The starting design is an 88-residue helical minibinder modelled against a CHC2 zinc finger domain-containing protein from Negativicutes.

Target sequence: MRDPRMEAFVQQVRAGTDILAVVQSYVSLKRKGNRYWGCCPFHSEKTASFSVVPSEGFFYCFGCHAGGDAFKFLSLIEHITPFEAILRQAEQLGIERPARKRDAQVHI

Starting design: NELAEILEKRAEELKTEILELMADILMAMRRKLRENGMDEEIAMDYIMNLYNYIQSEINKYEEIDEDYIAVLEENVQMLREILAEVEQ

A model of the two together, with the target as the first chain:
Amino acid sequence: MRDPRMEAFVQQVRAGTDILAVVQSYVSLKRKGNRYWGCCPFHSEKTASFSVVPSEGFFYCFGCHAGGDAFKFLSLIEHITPFEAILRQAEQLGIERPARKRDAQVHI
Amino acid sequence: NELAEILEKRAEELKTEILELMADILMAMRRKLRENGMDEEIAMDYIMNLYNYIQSEINKYEEIDEDYIAVLEENVQMLREILAEVEQ
């Protein structure tokens, strides 16, 4: 999508989204330095090979190689698209979605 | 026995250090790729292949003995060298 208003909305939601807070709703994490470690929620394991780096806004599992940003994490755990994850985060943050071009058209 | 306990503890420390170094390499590579406008997915592919390589080397050993420890130490040193290259 190249709509400048939509791009600004996505960036605003991204800036307001704390990946650590998002992931901790689903995964028990322990801090070690600048990273957090836990057991991956996407595959079965007993070892802590799942990492979150809050300063990078990134997670990665060394066991199953899943990785990405908070919206990727939400898409995987909730079985939704990354855009749907953005919309859910926007709602939680109180950030309004810009009007779509279709929504702006007059009803006939 | 006491030796087995010492070797097991050392192996755990080295395996933990391996994962921490791989996480450092992943973040450093992602940062470099981002700075050059390149696809950051390249870093995830690289780290996946590196992890699989290390696991294949470790899995050749049936017991935690001094040879197993030496292989872990060699992999730690290799990862330190890779990290230094990436951060350069």

Nothing here is measured in a laboratory: the structures are computed, and each effect is judged by how a prediction model rates the interface.

Two binder helices lie across the target's strands and neighbouring loops. On helix 1, L19, M22, A23, L26 and M27 cover a largely aromatic surface formed by target W37, V53, F58, Y60 and F62. Salt bridges flank it: E20 pairs with target K32, D24 with target R35, and R30, R31 and R34 with target E56. Helix 2 adds M44, I47, M48 and Y51, extending the interface to target H65 and G67.

Each design is built from and compared with the template, the best design so far. Residues belong to the binder unless labelled as the target's.

## Design 1: E20M/R34Q

E20 pairs with target K32 and makes a backbone hydrogen bond with target R35, while R34 pairs with target E56. Predicted affinity decreases. M20 touches target K32 and W37, but Q34 has no stable partner, so nonpolar contact apparently fails to replace the lost polar interactions.

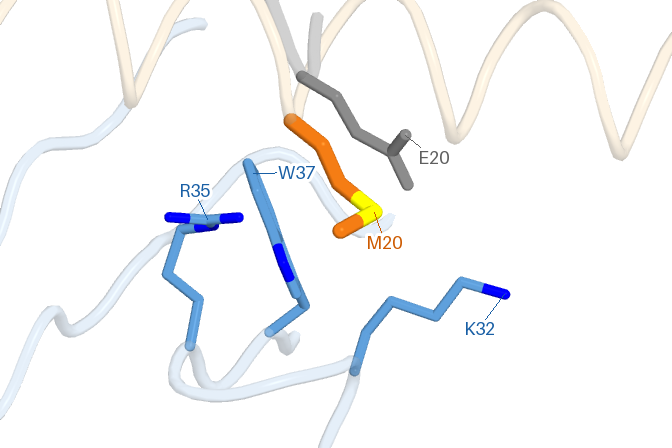
E20M, with the old side chain in gray, the new one in orange and target K32, R35 and W37 in blue. Here and below, any dashes link polar atoms that lie close in one sampled model; some don't hold up in repeat predictions, and the text doesn't count them.

## Design 2: D24T/R30K

D24 pairs with target R35, and R30 bridges to target E56 while resting on target F58. Predicted affinity is lower. T24 hydrogen-bonds to target R35 and K30 still meets target F58, but the salt bridges from positions 24, 30 and 31 disappear, which probably explains the loss.

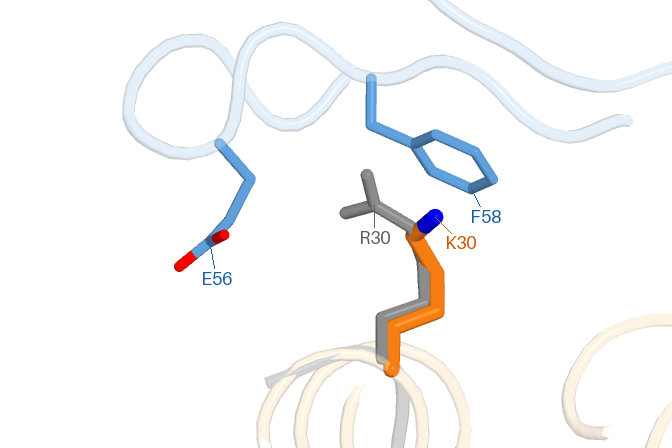
R30K beside target E56 and F58.

## Design 3: D24L/R30K

R30K recurs, now with leucine replacing D24, the partner of target R35. Predicted affinity decreases sharply, and the binder cannot be placed reliably. Only position 24 differs from design 2, which suggests that target R35 needs a polar partner there.

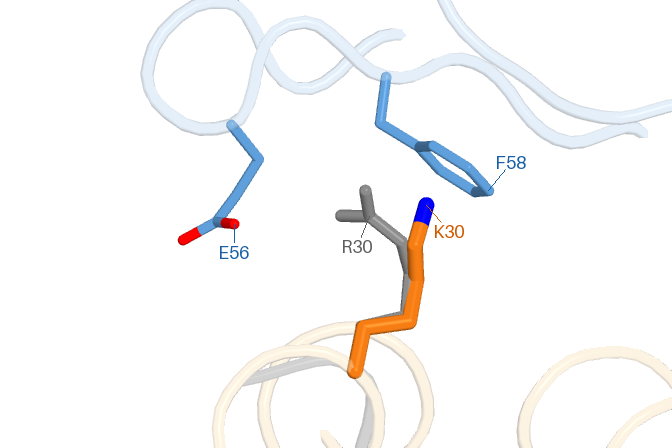
R30K, overlaid on the template's pose, near target E56 and F58.

## Design 4: L19F/R34M

L19 lies against target W37 and F62, and R34 pairs with target E56. The mutations lower predicted affinity. F19 additionally reaches target T47 and S49, but M34 makes no lasting contact and E20 loses its backbone hydrogen bond. These polar losses may outweigh the larger ring's reach.

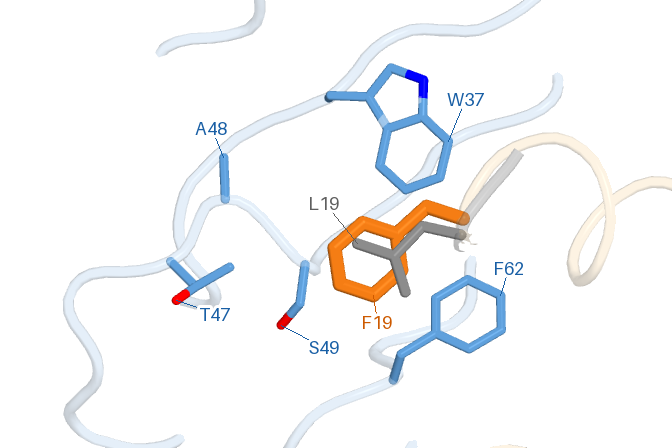
L19F among target W37, T47, S49 and F62.

## Design 5: A23R/M48L

A23 sits among target R35, W37 and F62, while M48 touches target H65. Predicted affinity is far lower, with no dependable binding mode. Arginine is the likelier cause, since it would crowd a positive charge beside target R35, although the mutations are not separated.

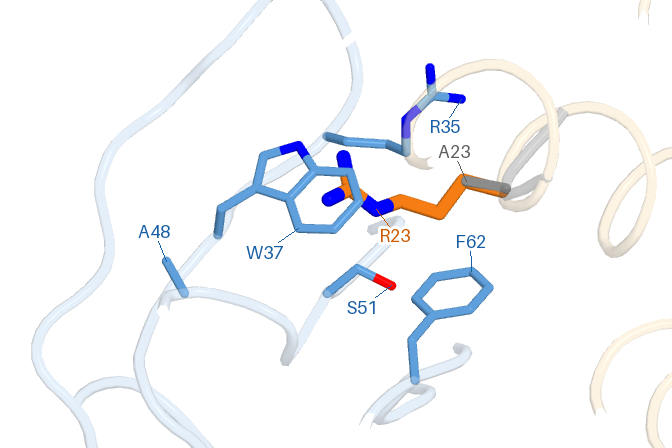
A23R, superimposed on the template's pose, with target R35, W37 and F62.

## Design 6: R34M/M44L

R34 bridges to target E56, and M44 spans target F58, Y60 and G67. Predicted affinity decreases. M34 gives up the salt bridge, and the shorter L44 keeps the aromatic contacts but misses target G67. Either loss could contribute.

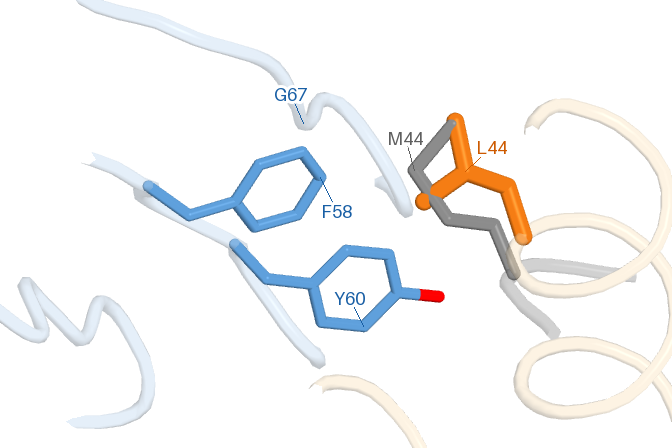
M44L with target F58, Y60 and G67.

## Design 7: E20Q/R30N

Neutral amides replace E20 and R30, the partners of target K32 and E56. A large decrease in predicted affinity follows. The binder's placement is too uncertain to yield contacts, but removing charge pairs on both sides of the aromatic surface may leave helix 1 poorly anchored.

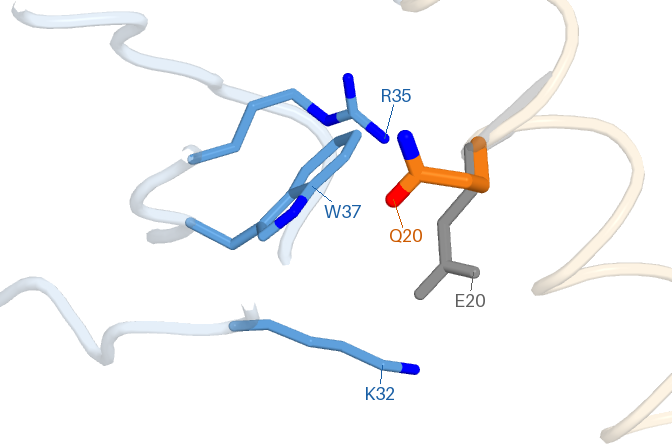
E20Q, laid onto the template's pose, near target K32, R35 and W37.

## Design 8: L26M/M48T

L26 rests on target Y60 and M48 on target H65. Predicted affinity is lower for this pair. M26 adds target F58, and T48 hydrogen-bonds to target Y60 while retaining target H65, so the contacts do not explain the decrease.

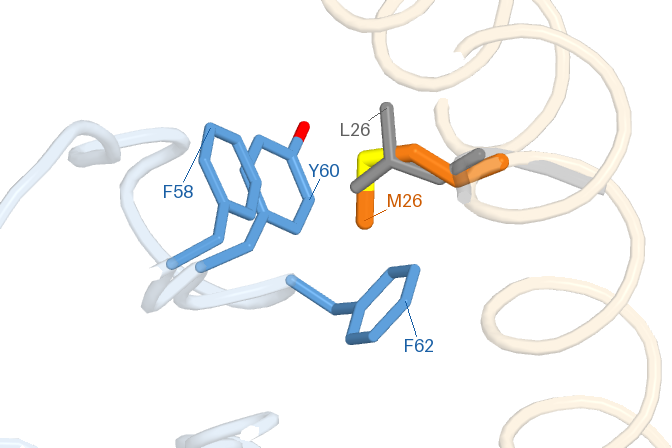
L26M beside target F58, Y60 and F62.

## Design 9: M44L/M48L

Leucines replace M44, which touches target F58, Y60 and G67, and M48, which touches target H65. Predicted affinity decreases. L48 keeps its partner and helix 1 gains contacts, but L44 again misses target G67. Methionine's longer, flexible chain may fit position 44 better.

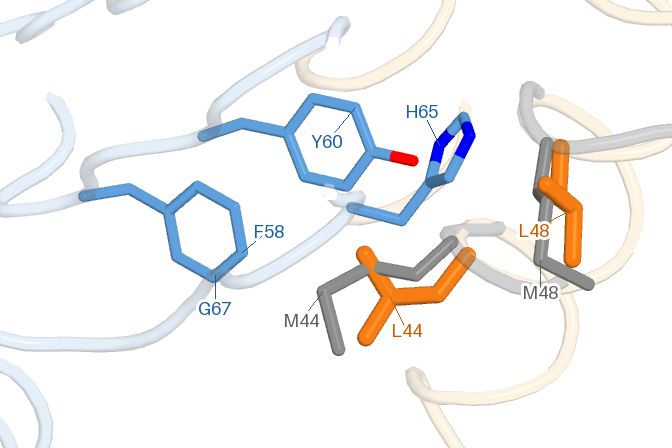
M44L/M48L with target F58, Y60, H65 and G67.

## Design 10: M27L/R30I

M27 contacts target V53, E56 and F58, and R30 shares the last two. Predicted affinity increases, and this design becomes the template. L27 touches only target E56 and I30 only target F58, while R31 and R34 settle against target E56, with R34 hydrogen-bonding to its backbone. This closer fit may offset the loss of the R30 salt bridge and the E20 backbone hydrogen bond.

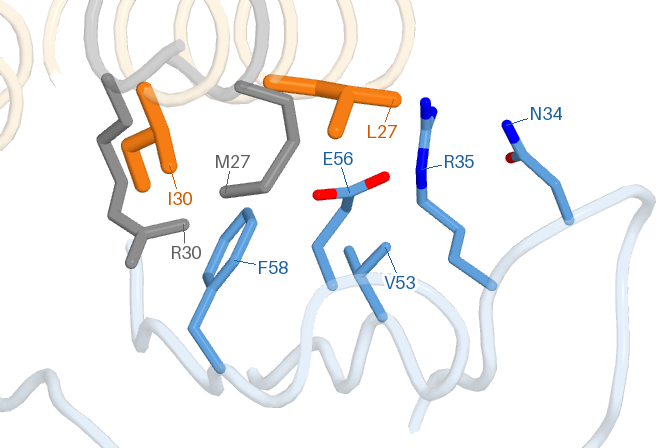
M27L/R30I near target V53, E56 and F58.

## Design 11: A23L/L26V

In the new template, A23 faces target R35, W37 and F62, and L26 covers target F58 and Y60. Predicted affinity is much lower. L23 adds target S51, but V26 only grazes target F58, and R31 and R34 lose their closer fit to target E56. Valine, shorter and less suited to helices, may be responsible.

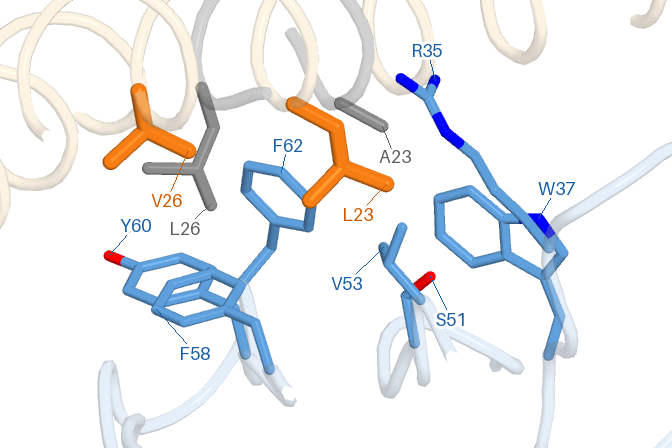
A23L/L26V with target R35, W37, S51, F58, Y60 and F62.

## Design 12: A23L/I30R

Leucine again replaces A23 beside target R35, W37 and F62, while I30, which touches target F58, reverts to arginine. Predicted affinity is higher, making this the template, with A23L/M27L carried forward.

L23 and L27 both reach target V53, and R30 regains its salt bridge, although R31 and R34 sit less closely against target E56. Fuller nonpolar packing and the restored charge pair plausibly both help. The result also points toward L26V as the problem in design 11.

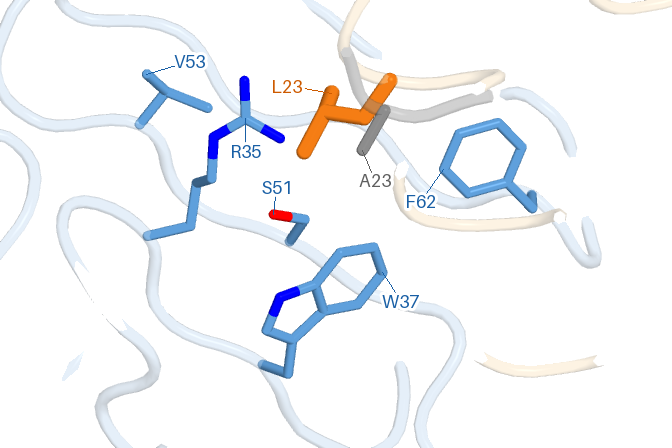
A23L among target R35, W37, V53 and F62.

## Design 13: S56A/Q77A

Neither S56 on helix 2 nor Q77 on helix 3 makes a persistent target contact. Predicted affinity is essentially unchanged, and the template stays. The alanines make none either, consistent with positions outside the interface.

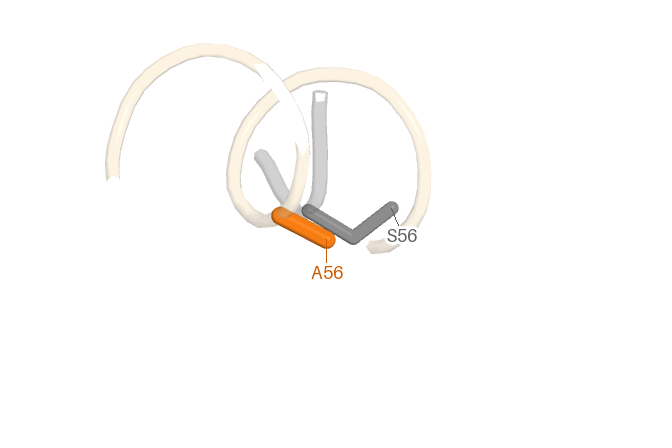
S56A, with no target residue close enough to draw.

## Design 14: E20D/L26P

E20 pairs with target K32, and L26 lies on target F58 and Y60. Predicted affinity decreases steeply. D20 trades the salt bridge for a backbone hydrogen bond with target R35, P26 loses contact, and E40 approaches the like-charged target D69. Proline probably distorts helix 1, though the shorter acid may also cost something.

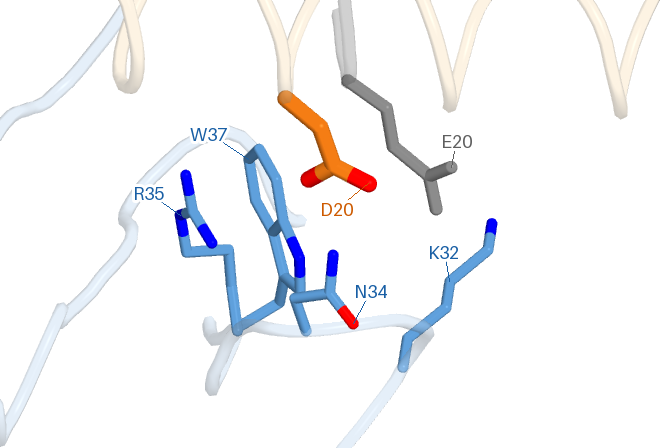
E20D near target K32, R35 and W37.

## Design 15: E8R/M48K

E8 has no stable target partner, whereas M48 touches target H65. Predicted affinity stays about level, and neither mutation is kept. R8 remains out of contact and K48 still meets target H65, suggesting that lysine's long chain can stand in for methionine.

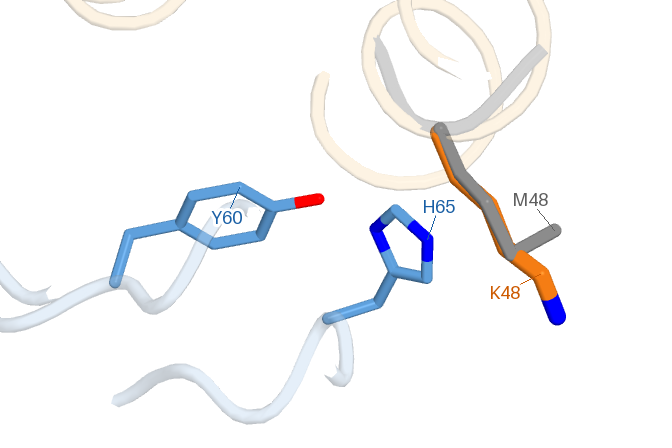
M48K beside target Y60 and H65.

## Design 16: L26V/Y51W

L26 contacts target F58 and Y60, and Y51 contacts target F62 and H65. Predicted affinity is far lower. V26 keeps its partners and adds target F62. W51 hydrogen-bonds to the backbone of target F62 but leaves target H65, and M44 loses target F58 and G67. The bulky indole may displace helix 2, though L26V also accompanies the large loss in design 11.

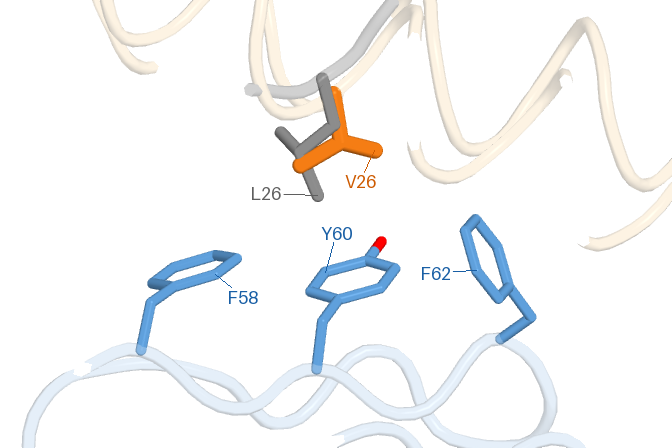
L26V against target F58, Y60 and F62.

## Design 17: L27G/R30Y

L27 covers target V53, E56 and F58, while R30 pairs with target E56 and touches target F58. The mutations decrease predicted affinity. G27 makes only marginal contact, and Y30 keeps target F58 without the salt bridge. Glycine probably leaves a gap and loosens the helix.

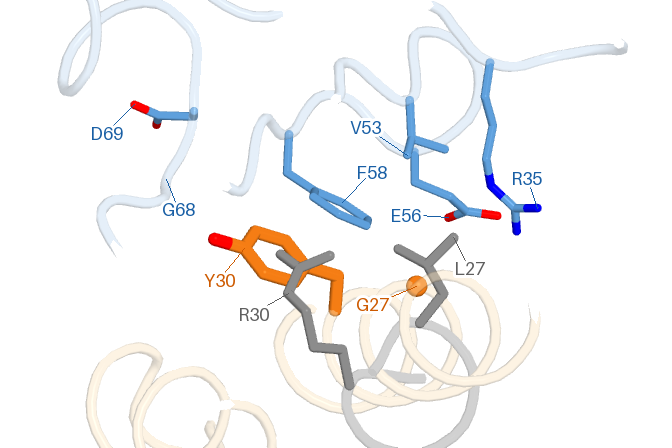
L27G/R30Y near target V53, E56 and F58.

## Design 18: R30T/N52S

R30 engages target E56 and F58, whereas N52 only brushes target H65. Predicted affinity decreases greatly. Neither new residue holds a contact, and the E20 and R34 salt bridges also vanish. R30T is the likelier cause because threonine, unlike isoleucine in design 10, fails to retain target F58.

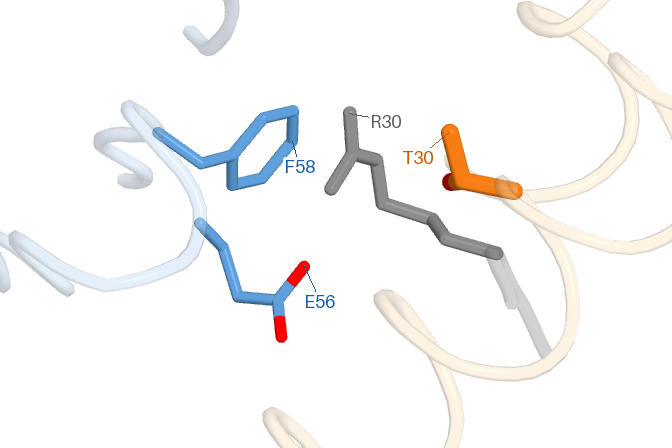
R30T with target E56 and F58.

## Design 19: L23I/L27S

L23 touches target R35, W37 and F62, L27 touches target E56 and F58, and both meet target V53. Predicted affinity is much lower. Neither I23 nor S27 reaches target V53, S27 retains only target F58, and helix 2 loses contacts. Altered branching and a small polar side chain probably leave the centre underfilled.

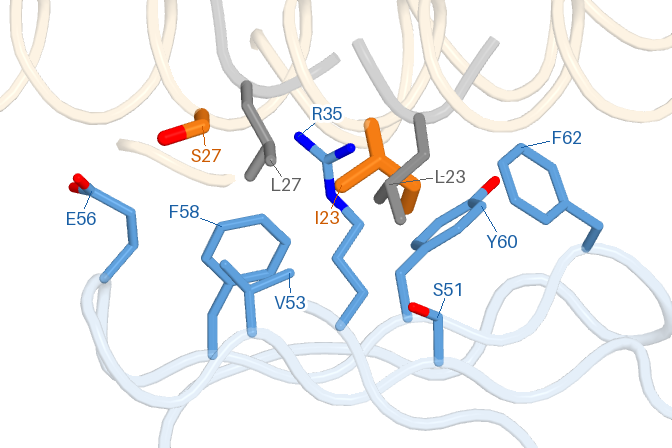
L23I/L27S with target R35, V53, E56, F58 and F62.

## Final design and target preferences

Design 12 is the best overall. It differs from the start only by A23L/M27L, and its predicted affinity is far higher, with a confidently modelled interface.

Final sequence: NELAEILEKRAEELKTEILELMLDILLAMRRKLRENGMDEEIAMDYIMNLYNYIQSEINKYEEIDEDYIAVLEENVQMLREILAEVEQ

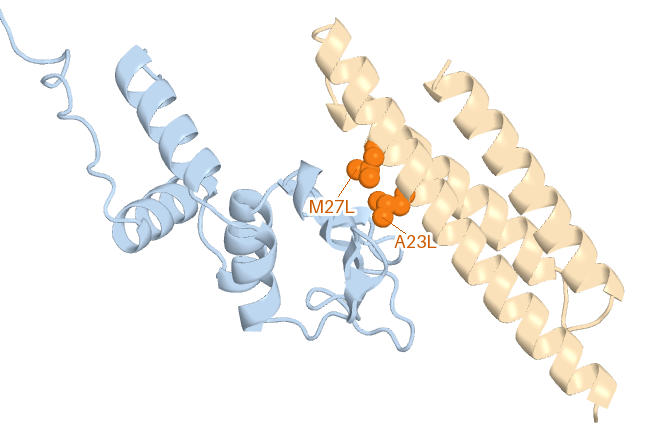
The final complex, with the target in pale blue, the binder in pale orange and the A23L/M27L side chains as orange spheres.

The predictions favor a continuous nonpolar face over target W37, V53, F58, Y60 and F62, although paired mutations make individual preferences tentative. Leucines at 23, 26 and 27 form its centre, supported by L19, M22 and I47. On helix 2, the favored residues are methionine at 44, reaching target G67, and tyrosine at 51, spanning target F62 and H65. Position 48 appears to accept either methionine or lysine.

Around this face, the predictions favor complementary charges: E20 for target K32, D24 for target R35, and R30 and R34 for target E56. Isoleucine is also workable at 30 alongside L27. They disfavor neutralizing positions 20, 24 or 34, and placing arginine at 23, valine or proline at 26, glycine or serine at 27, or a short polar residue at 30.